The starting design was an antibody Fv set against a domain of human acetyl-coenzyme A thioesterase (ACOT12).

Target: CIHWDISKQASLSDSNVEALKKLAAKRGWEVTSTVEKIKIYTLEEHDVLSVWVEKHVGSPAHLAYRLLSDFTKRPLWDPHFVSCEVIDWVSEDDQLYHITCPILNDDKPKDLVVLVSRRKPLKDGNTYTVAVKSVILPSVPPSPQYIRSEIICAGFLIHAIDSNSCIVSYFNHMSASILPYFAGNLGGWSKSIEETAASCIQFLENPPDD

Starting design: VH: EVQLVESGAEVKKPGSSVKVSCKASGYTFSRYDISWVRQAPGQGLEWMGSIKKLFNVANYAQKFQGRVTITADESTSTAYMELSSLRSEDTAVYYCARDTQTYSGYDAFDIWGQGTTVTVSS VL: QSALTQPASVSGSLGQSVTISCTGTSSDVGGTKRVHWYQQHPGKAPNLMIYDVSKRPGVSNRFSGSKSGNTASLTISGLQAEDEADYYCQSYTQSITYVFGGGTKLTVL

Co-folded model of the target and the binder:
């Protein structure tokens, strides 16, 4: 896990984005579920499971990017997030967040300190990027109330199809310790991901008024 | 109907570069990846790299890292492979192939271009 | 060296069956890794015959794929003269890149 250093902000931001793109470029992804607008892929590497959730969304890509870039809205559609609070508005494209997660069974709830780095497509491009990784921030140390957890590499790649629709792909480089084991076998785990993806689509197609 | 058509044969000098094009037709270009595979005379197939066009990200075989660049232009449904610092050992037929990973979840090459012969000689 | 090992050549008589093997390490072929098969006639591009263990639509039922342990196999039954070609297996490595086997020349006697 990388220590946050404001003097290296640009390189940490680029590294965050590059890690997500490298995860997406990997080969060997296996389809584990296909439903109407949602396709779920998994990739096993050395006892680490990565997930890729492809969502077909009837909303402009730039709107999906704006909504998904704002992690303060994440709890409105993702039941795995209780709160997402901005620690620092580092730049237009980079923000630090403190994230809390719901308690599972009798365990303490988990928290995260993350850097969110975003990119609009280059001229004539059509892919938006929202990359997320944990950082160590001395001003927000682990507390006894939470189990400080880590996102190695996660985020969204959003590809515009036309002016009113896009493909939103969520990636997460996970270990088994991050996902609740209590969701049971792969079938139960896959169903939970499908429901979260469906909620994401509904949120992006019917965003709350600002 | 579904096809990949590659650019014509090339004769190059050592130290130069070659850029081969691969024009796709008959399918939704952004939904499938493109891989590049070469075959030296009398030799087997050798994967060079792939591009996931949906996200404009490429992955390369270690042997070619630093010498190969794979790109795609969605507006013309054309993929490109550029190989630099050519040597006589790069004399081969260069194929583009449609990679099914993005669409079907299988990582097979189901449609192939006709091949582009690149000859490197002084 | 290639991560996937194939015999350099195999042969069979008309009407008989042959099996071409493709062996990797447990990290290359074992577990859930997929192995695909291609046929290549001289001067032609390769043609996908089997994706994993499933026959590609339009390919003769004489072609079948199987996998056991670290070895994938292509079986061709009822050999015909047109089956004489080079055959390649293809999979992905532990570093999540694609790899081809060295190829097998099939001779029909």
């Amino acid at each position: 896990c990388i220590h946050w250093d404001i003097s290296k902000q640009a390189s940490l931001s680029d590294s965050n984005v590059e890690a997500l793109k490298k995860l997406a470029a990997k080969r060997g992804w296996e389809v584990t579920s296909t439903v109407e607008k949602i396709k779920i892929y998994t990739l096993e590497e050395h006892d680490v499971l990565s997930v890729w959730v492809e969502k077909h969304v009837g909303s402009p890509a730039h709107l999906a990017y704006r909504l998904l870039s704002d992690f303060t809205k994440r709890p409105l559609w993702d039941p795995h997030f209780v709160s997402c609070e901005v620690i620092d508005w580092v730049s237009e494209d980079d923000q630090l967040y403190h994230i809390t997660c719901p308690i599972l069974n009798d365990d303490k709830p988990k928290d995260l300190v993350v850097l969110v780095s975003r990119r609009k497509p280059l001229k004539d491009g059509n892919t938006y990027t929202v990359a997320v990784k944990s950082v160590i921030l001395p001003s927000v140390p682990p507390s006894p109330q939470y189990i400080r957890s880590e996102i190695i590499c996660a985020g969204f790649l959003i590809h515009a199809i036309d002016s009113n629709s896009c493909i939103v792909s969520y990636f997460n480089h996970m270990s088994a310790s991050i996902l609740p084991y209590f969701a049971g076998n792969l079938g139960g785990w896959s169903k939970s991901i499908e429901e979260t993806a469906a909620s994401c689509i509904q949120f992006l197609e019917n965003p709350p008024d600002d | 109907e579904v096809q990949l058509v590659e650019s014509g044969a090339e004769v190059k000098k050592p130290g130069s570069s070659v850029k081969v094009s691969c024009k796709a037709s008959g399918y939704t270009f952004s939904r499938y990846d493109i891989s590049w595979v070469r075959q030296a005379p009398g030799q087997g197939l050798e994967w060079m790299g792939s591009i996931k066009k949906l996200f404009n990200v490429a992955n390369y075989a270690q042997k070619f890292q630093g010498r190969v660049t794979i790109t795609a232009d969605e507006s013309t449904s054309t993929a490109y492979m550029e190989l630099s610092s050519l040597r006589s050992e790069d004399t081969a037929v260069y194929y583009c192939a449609r990679d099914t990973q993005t669409y079907s979840g299988y990582d097979a090459f189901d449609i192939w271009g006709q091949g582009t012969t690149v000859t490197v000689s002084s | 060296q290639s991560a996937l090992t194939q015999p350099a050549s195999v042969s069979g008589s008309l009407g008989q069956s042959v099996t071409i093997s493709c062996t990797g390490t447990s990290s290359d072929v074992g577990g859930t890794k997929r192995v695909h098969w291609y046929q290549q006639h001289p001067g032609k591009a390769p043609n996908l015959m089997i994706y994993d263990v499933s026959k590609r639509p339009g390919v003769s039922n004489r072609f079948s794929g199987s996998k056991s342990g670290n070895t994938a196999s292509l079986t061709i039954s009822g050999l015909q003269a047109e089956d004489e070609a080079d055959y390649y297996c293809q999979s992905y490595t532990q570093s999540i890149t694609y790899v081809f086997g060295g190829g097998t020349k099939l001779t029909v006697l």

All structures and binding outcomes here were estimated by computation, and none was measured. Numbering is sequential along each chain. Binder residues are marked heavy or light, and all other numbered residues are the target's.

The Fv sat across the target's strands and neighboring loops. In CDR-H2, heavy Phe55 nestled among Trp52, Leu157, Ser169 and Phe171, while heavy Leu54 lay against His159 and Ile167. Arg27 formed salt bridges with heavy Asp33 and heavy Asp99, and the CDR-H3 backbone hydrogen-bonded to Lys39 and Tyr41. Each step made swaps in the template, meaning the best design so far.

## Step 1: Heavy T102V

The modeled complex suggested that heavy T102V tightened binding. Valine kept threonine's backbone hydrogen bond to Tyr41 and added packing against Trp52. A methyl may suit that aromatic neighbor better than a hydroxyl does, although contacts also formed elsewhere, including a hydrogen bond from heavy Ser50 to Arg27. This variant became the template.

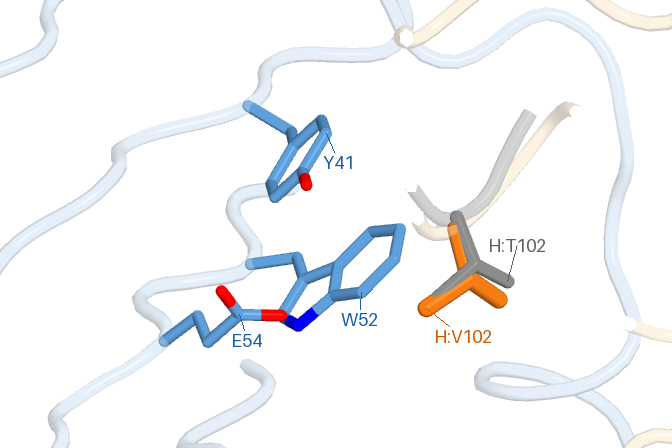
Heavy T102V is shown with Tyr41, Trp52 and Glu54, the old side chain in gray, the new in orange and target residues in blue. In every panel, a dashed line is a polar contact in that particular model; the text counts only contacts that most of the models share.

## Step 2: Heavy Y103E, light R34L

There was reason to expect that heavy Y103E with light R34L made binding far weaker. Glutamate lost tyrosine's backbone hydrogen bond to Lys39, and leucine gave up arginine's bond to the Trp29 backbone. Heavy Val102 also lost its bond to Tyr41, suggesting a loosened CDR-H3. Neither swap was kept.

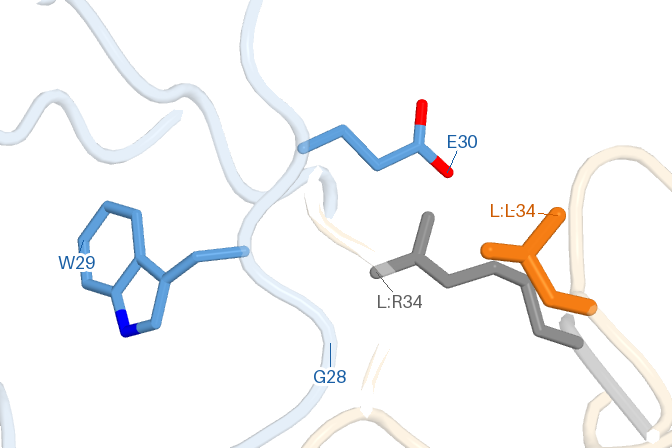
Light R34L appears with Gly28, Trp29 and Glu30.

## Step 3: Heavy Y103E, light R34T

On a quick pass, heavy Y103E with light R34T seemed neutral for predicted binding. The bonds to Lys39 and Trp29 vanished again, so their loss alone could not explain the previous drop. With threonine instead of leucine at light 34, the Tyr41 bond survived, perhaps because the smaller, polar residue disturbed CDR-H3 less. The template stood.

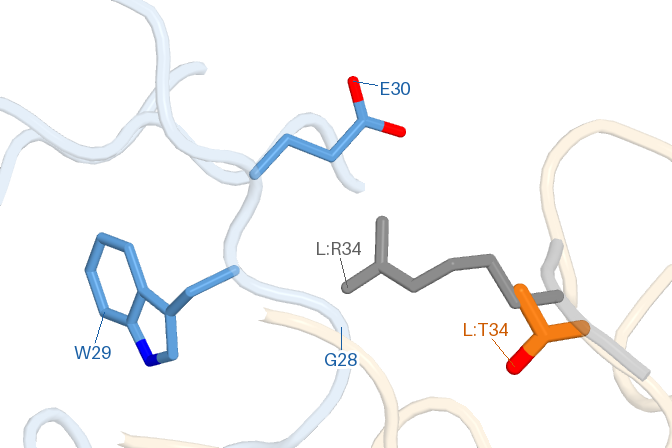
Light R34T is drawn with Gly28, Trp29 and Glu30.

## Step 4: Heavy V102S and Y103Q

Swapped into the template, heavy V102S and Y103Q left predicted binding about the same. Serine lacked valine's contact with Trp52, but the backbone bonds to Tyr41 and Lys39 persisted. Such bonds need no particular side chain, which may explain the tolerance. The pair was set aside.

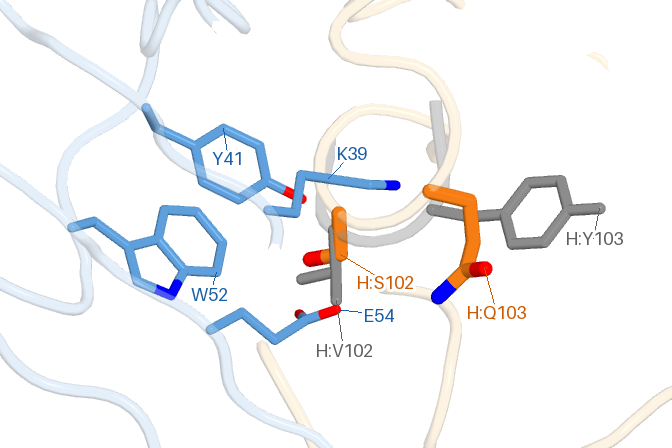
Heavy V102S and Y103Q appear with Lys39, Tyr41, Trp52 and Glu54.

## Step 5: Heavy S30Y, light S95Q

Heavy S30Y with light S95Q was computed to be a probable improvement in binding. Where serine had only grazed His159, tyrosine rested against both His159 and Ile167. Glutamine kept light Ser95's contacts with Lys26 and the Arg27 backbone while also reaching Glu45. The longer side chains plausibly covered more surface, though neither was tested alone. Both joined the template.

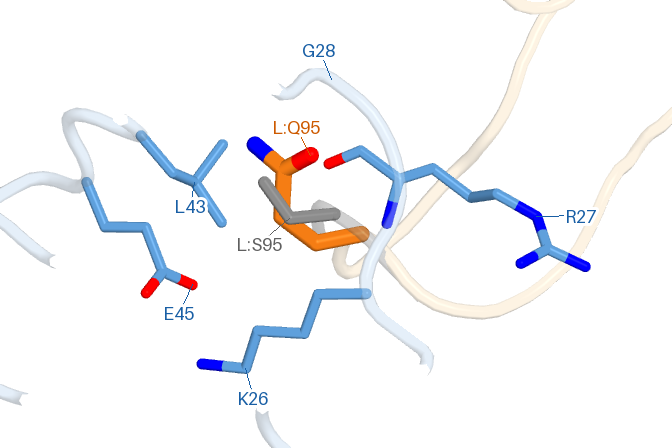
Light S95Q is shown with Lys26, Arg27, Gly28, Leu43 and Glu45.

## Step 6: Heavy N56S

The modeled complex suggested that heavy N56S did not change binding. Serine hydrogen-bonded to Thr127, which asparagine had hardly reached. However, heavy Leu54 slipped off Ile167 and heavy Glu74 lost its bond to His159, possibly canceling the gain. The template kept asparagine.

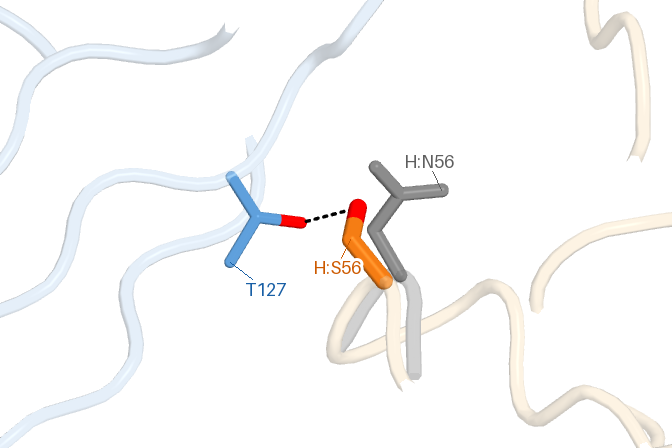
Heavy N56S appears beside Thr127.

## Step 7: Heavy G105L

Heavy G105L was expected to make binding neither stronger nor weaker. Glycine had merely brushed Trp29 and Val31, and leucine found no lasting partner. A hydrophobic side chain generally offers little unless it is buried. The swap was dropped.

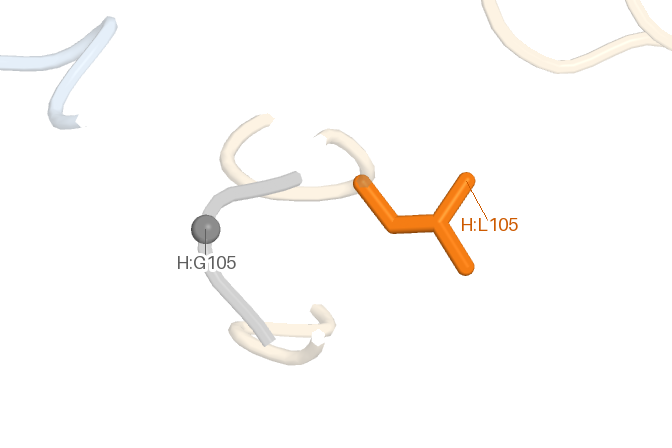
Heavy G105L is shown with the old binder overlaid on the new pose and no target residue near enough to draw.

## Step 8: Light Q95D

At a glance, light Q95D seemed neutral for modeled binding. Aspartate gave up glutamine's packing against Lys26 and Glu45 and its backbone bond to Arg27, perhaps repelled by Glu45. New contacts between heavy Gln101 and Trp29 may have compensated. Glutamine stayed.

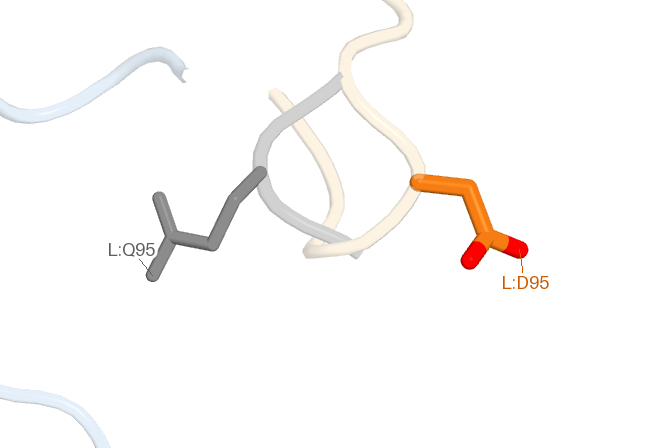
Light Q95D is shown with the old binder overlaid on the new pose and no target residue within drawing range.

## Step 9: Heavy N56D

Placed in the template, heavy N56D slightly boosted predicted binding. Unlike the loosely engaged asparagine, aspartate settled against Gly125 and Thr127, hydrogen-bonding to the Thr127 side chain and the backbone of Asn126 and Thr127. A short carboxylate is a good hydrogen-bond acceptor, which probably suited this loop. The swap was carried forward.

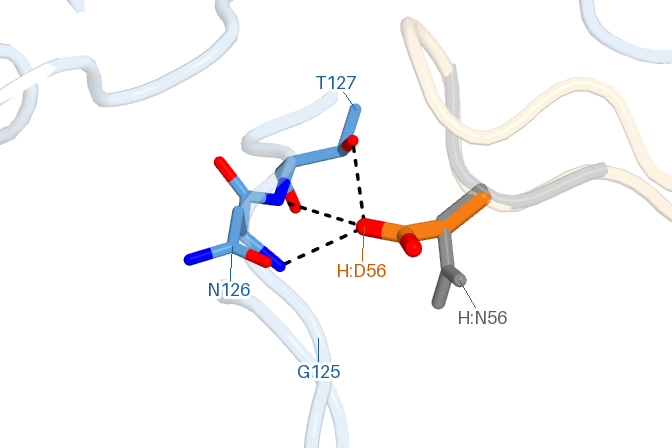
Heavy N56D appears with Gly125, Asn126 and Thr127.

## Step 10: Heavy K52I and L54G

The prediction for heavy K52I with L54G was probably a worse binder. Isoleucine removed lysine's positive charge from beside Arg27 and packed there instead. Glycine retained a backbone bond to His159 but had no side chain to cover His159 and Ile167. That loss may have outweighed any relief of repulsion, though the pair left the cause open. Both were discarded.

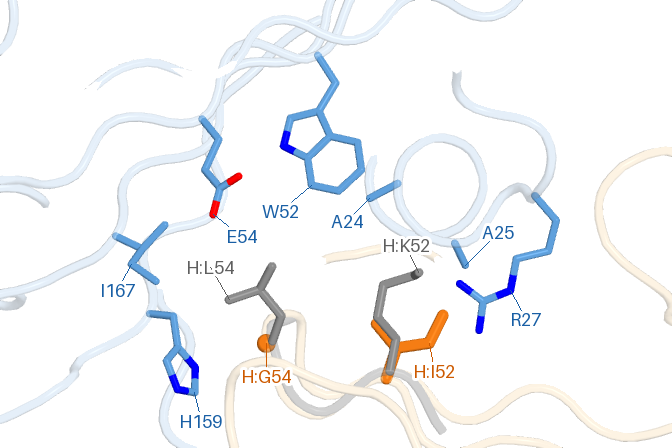
Heavy L54G and K52I appear with Ala24, Ala25, Arg27, Trp52, Glu54, His159 and Ile167.

## Step 11: Heavy L54Y and D56E

The modeled complex suggested that heavy L54Y with D56E loosened binding greatly. Tyrosine reached Trp52 and Glu54 but lost leucine's packing against His159, and heavy Tyr30 came away from Ile167. Glutamate lacked aspartate's hydrogen bonds to Thr127. Either larger residue may have strained a close fit, and the template was retained.

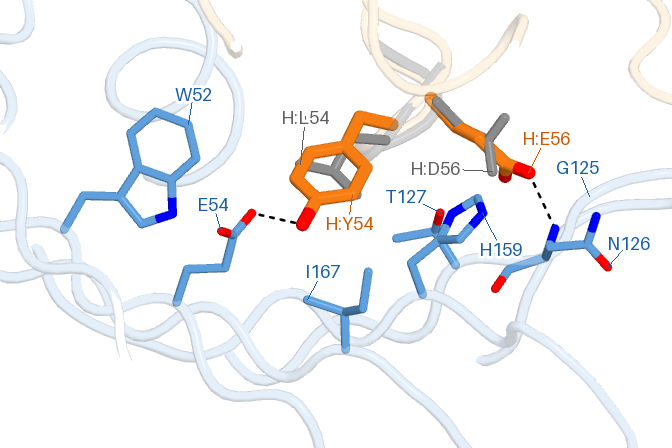
Heavy L54Y and D56E appear with Trp52, Glu54, Gly125, Asn126, Thr127, His159 and Ile167.

## Step 12: Heavy L54R

There was reason to expect that heavy L54R weakened binding. Arginine gained a salt bridge with Glu54 and still touched Ile167, but no longer lay against His159. Heavy Val102 also lost its bond to Tyr41. The salt bridge apparently could not make up for these losses or for partly burying a charge. Leucine stayed.

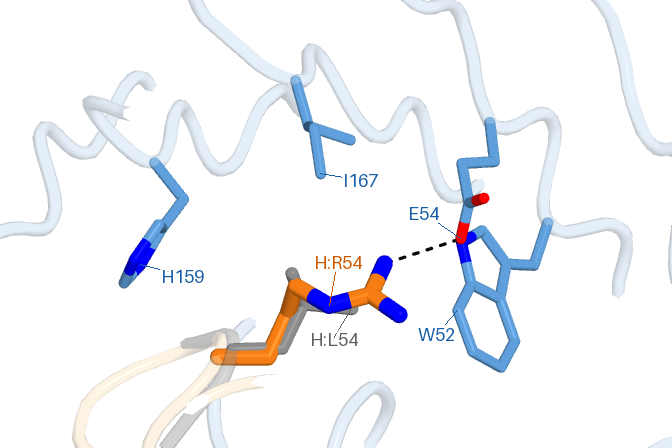
Heavy L54R is drawn with Trp52, Glu54, His159 and Ile167.

## Step 13: Heavy K52M, light T32K

On a quick reading, heavy K52M with light T32K seemed neutral for predicted binding. Methionine removed the like charge near Arg27 and touched Ala25 but no longer Ala24. At light 32, where threonine had no stable partner, lysine formed a salt bridge with Glu44. Competition from water may have limited its value. Neither swap was adopted.

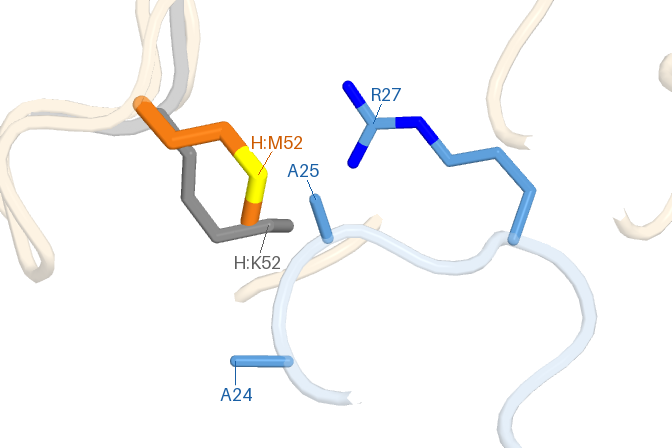
Heavy K52M appears with Ala24, Ala25 and Arg27.

## Step 14: Heavy K52F, light Q95Y

Swapped into the template, heavy K52F and light Q95Y did not appreciably alter predicted binding. Phenylalanine lost lysine's contacts with Ala24 and Ala25. Tyrosine preserved glutamine's contacts, added Leu43 and hydrogen-bonded to the Glu44 backbone. Gains and losses may have balanced, and the template was unchanged.

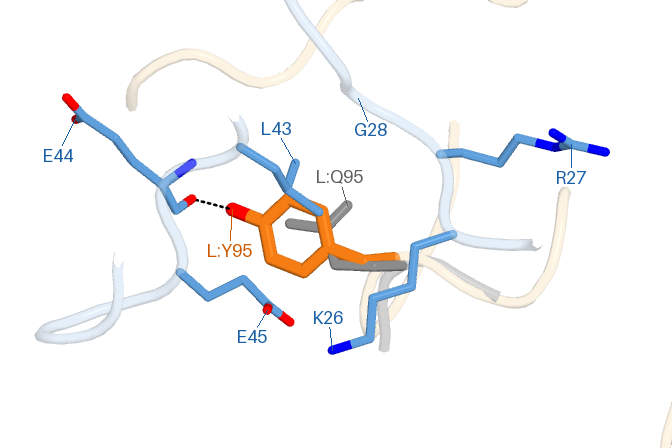
Light Q95Y is shown with Lys26, Arg27, Gly28, Leu43, Glu44 and Glu45.

## What the predictions favored

The top-ranked variant carried heavy S30Y, N56D and T102V with light S95Q, and was predicted to bind far better than the start.

Final design: VH: EVQLVESGAEVKKPGSSVKVSCKASGYTFYRYDISWVRQAPGQGLEWMGSIKKLFDVANYAQKFQGRVTITADESTSTAYMELSSLRSEDTAVYYCARDTQVYSGYDAFDIWGQGTTVTVSS VL: QSALTQPASVSGSLGQSVTISCTGTSSDVGGTKRVHWYQQHPGKAPNLMIYDVSKRPGVSNRFSGSKSGNTASLTISGLQAEDEADYYCQSYTQQITYVFGGGTKLTVL

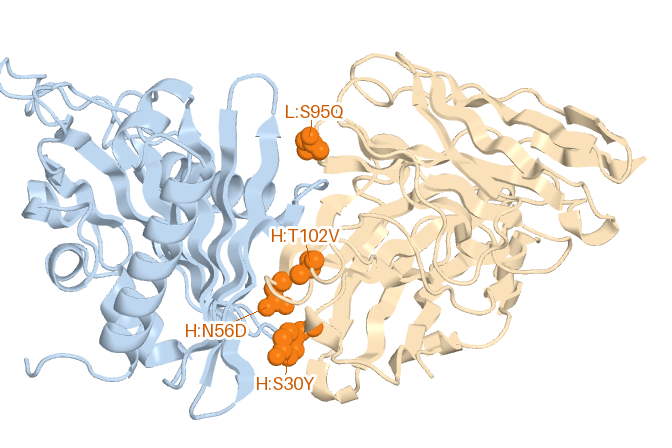
The whole final complex shows the target in pale blue, the binder in pale orange and side chains differing from the start as orange spheres.

The predictions favored an interface built around CDR-H2, with a medium-sized hydrophobic residue at heavy 54 against His159 and Ile167, and a short acidic one at heavy 56 beside Thr127. They also favored valine at heavy 102 and, as a pair, tyrosine at heavy 30 with glutamine at light 95. Aromatic heavy Phe55 remained against the strands, while acidic heavy Asp33 and light Tyr98 held Arg27, though these were never varied.

Heavy 52, 103 and 105 and light 95 tolerated some swaps without predicted gain. The predictions argued against glycine or arginine at heavy 54 in the variants tried, against enlarging heavy 54 and 56 together, and against pairing leucine at light 34 with glutamate at heavy 103. Overall, they favored close packing and a preserved backbone bond to Tyr41 over additional salt bridges.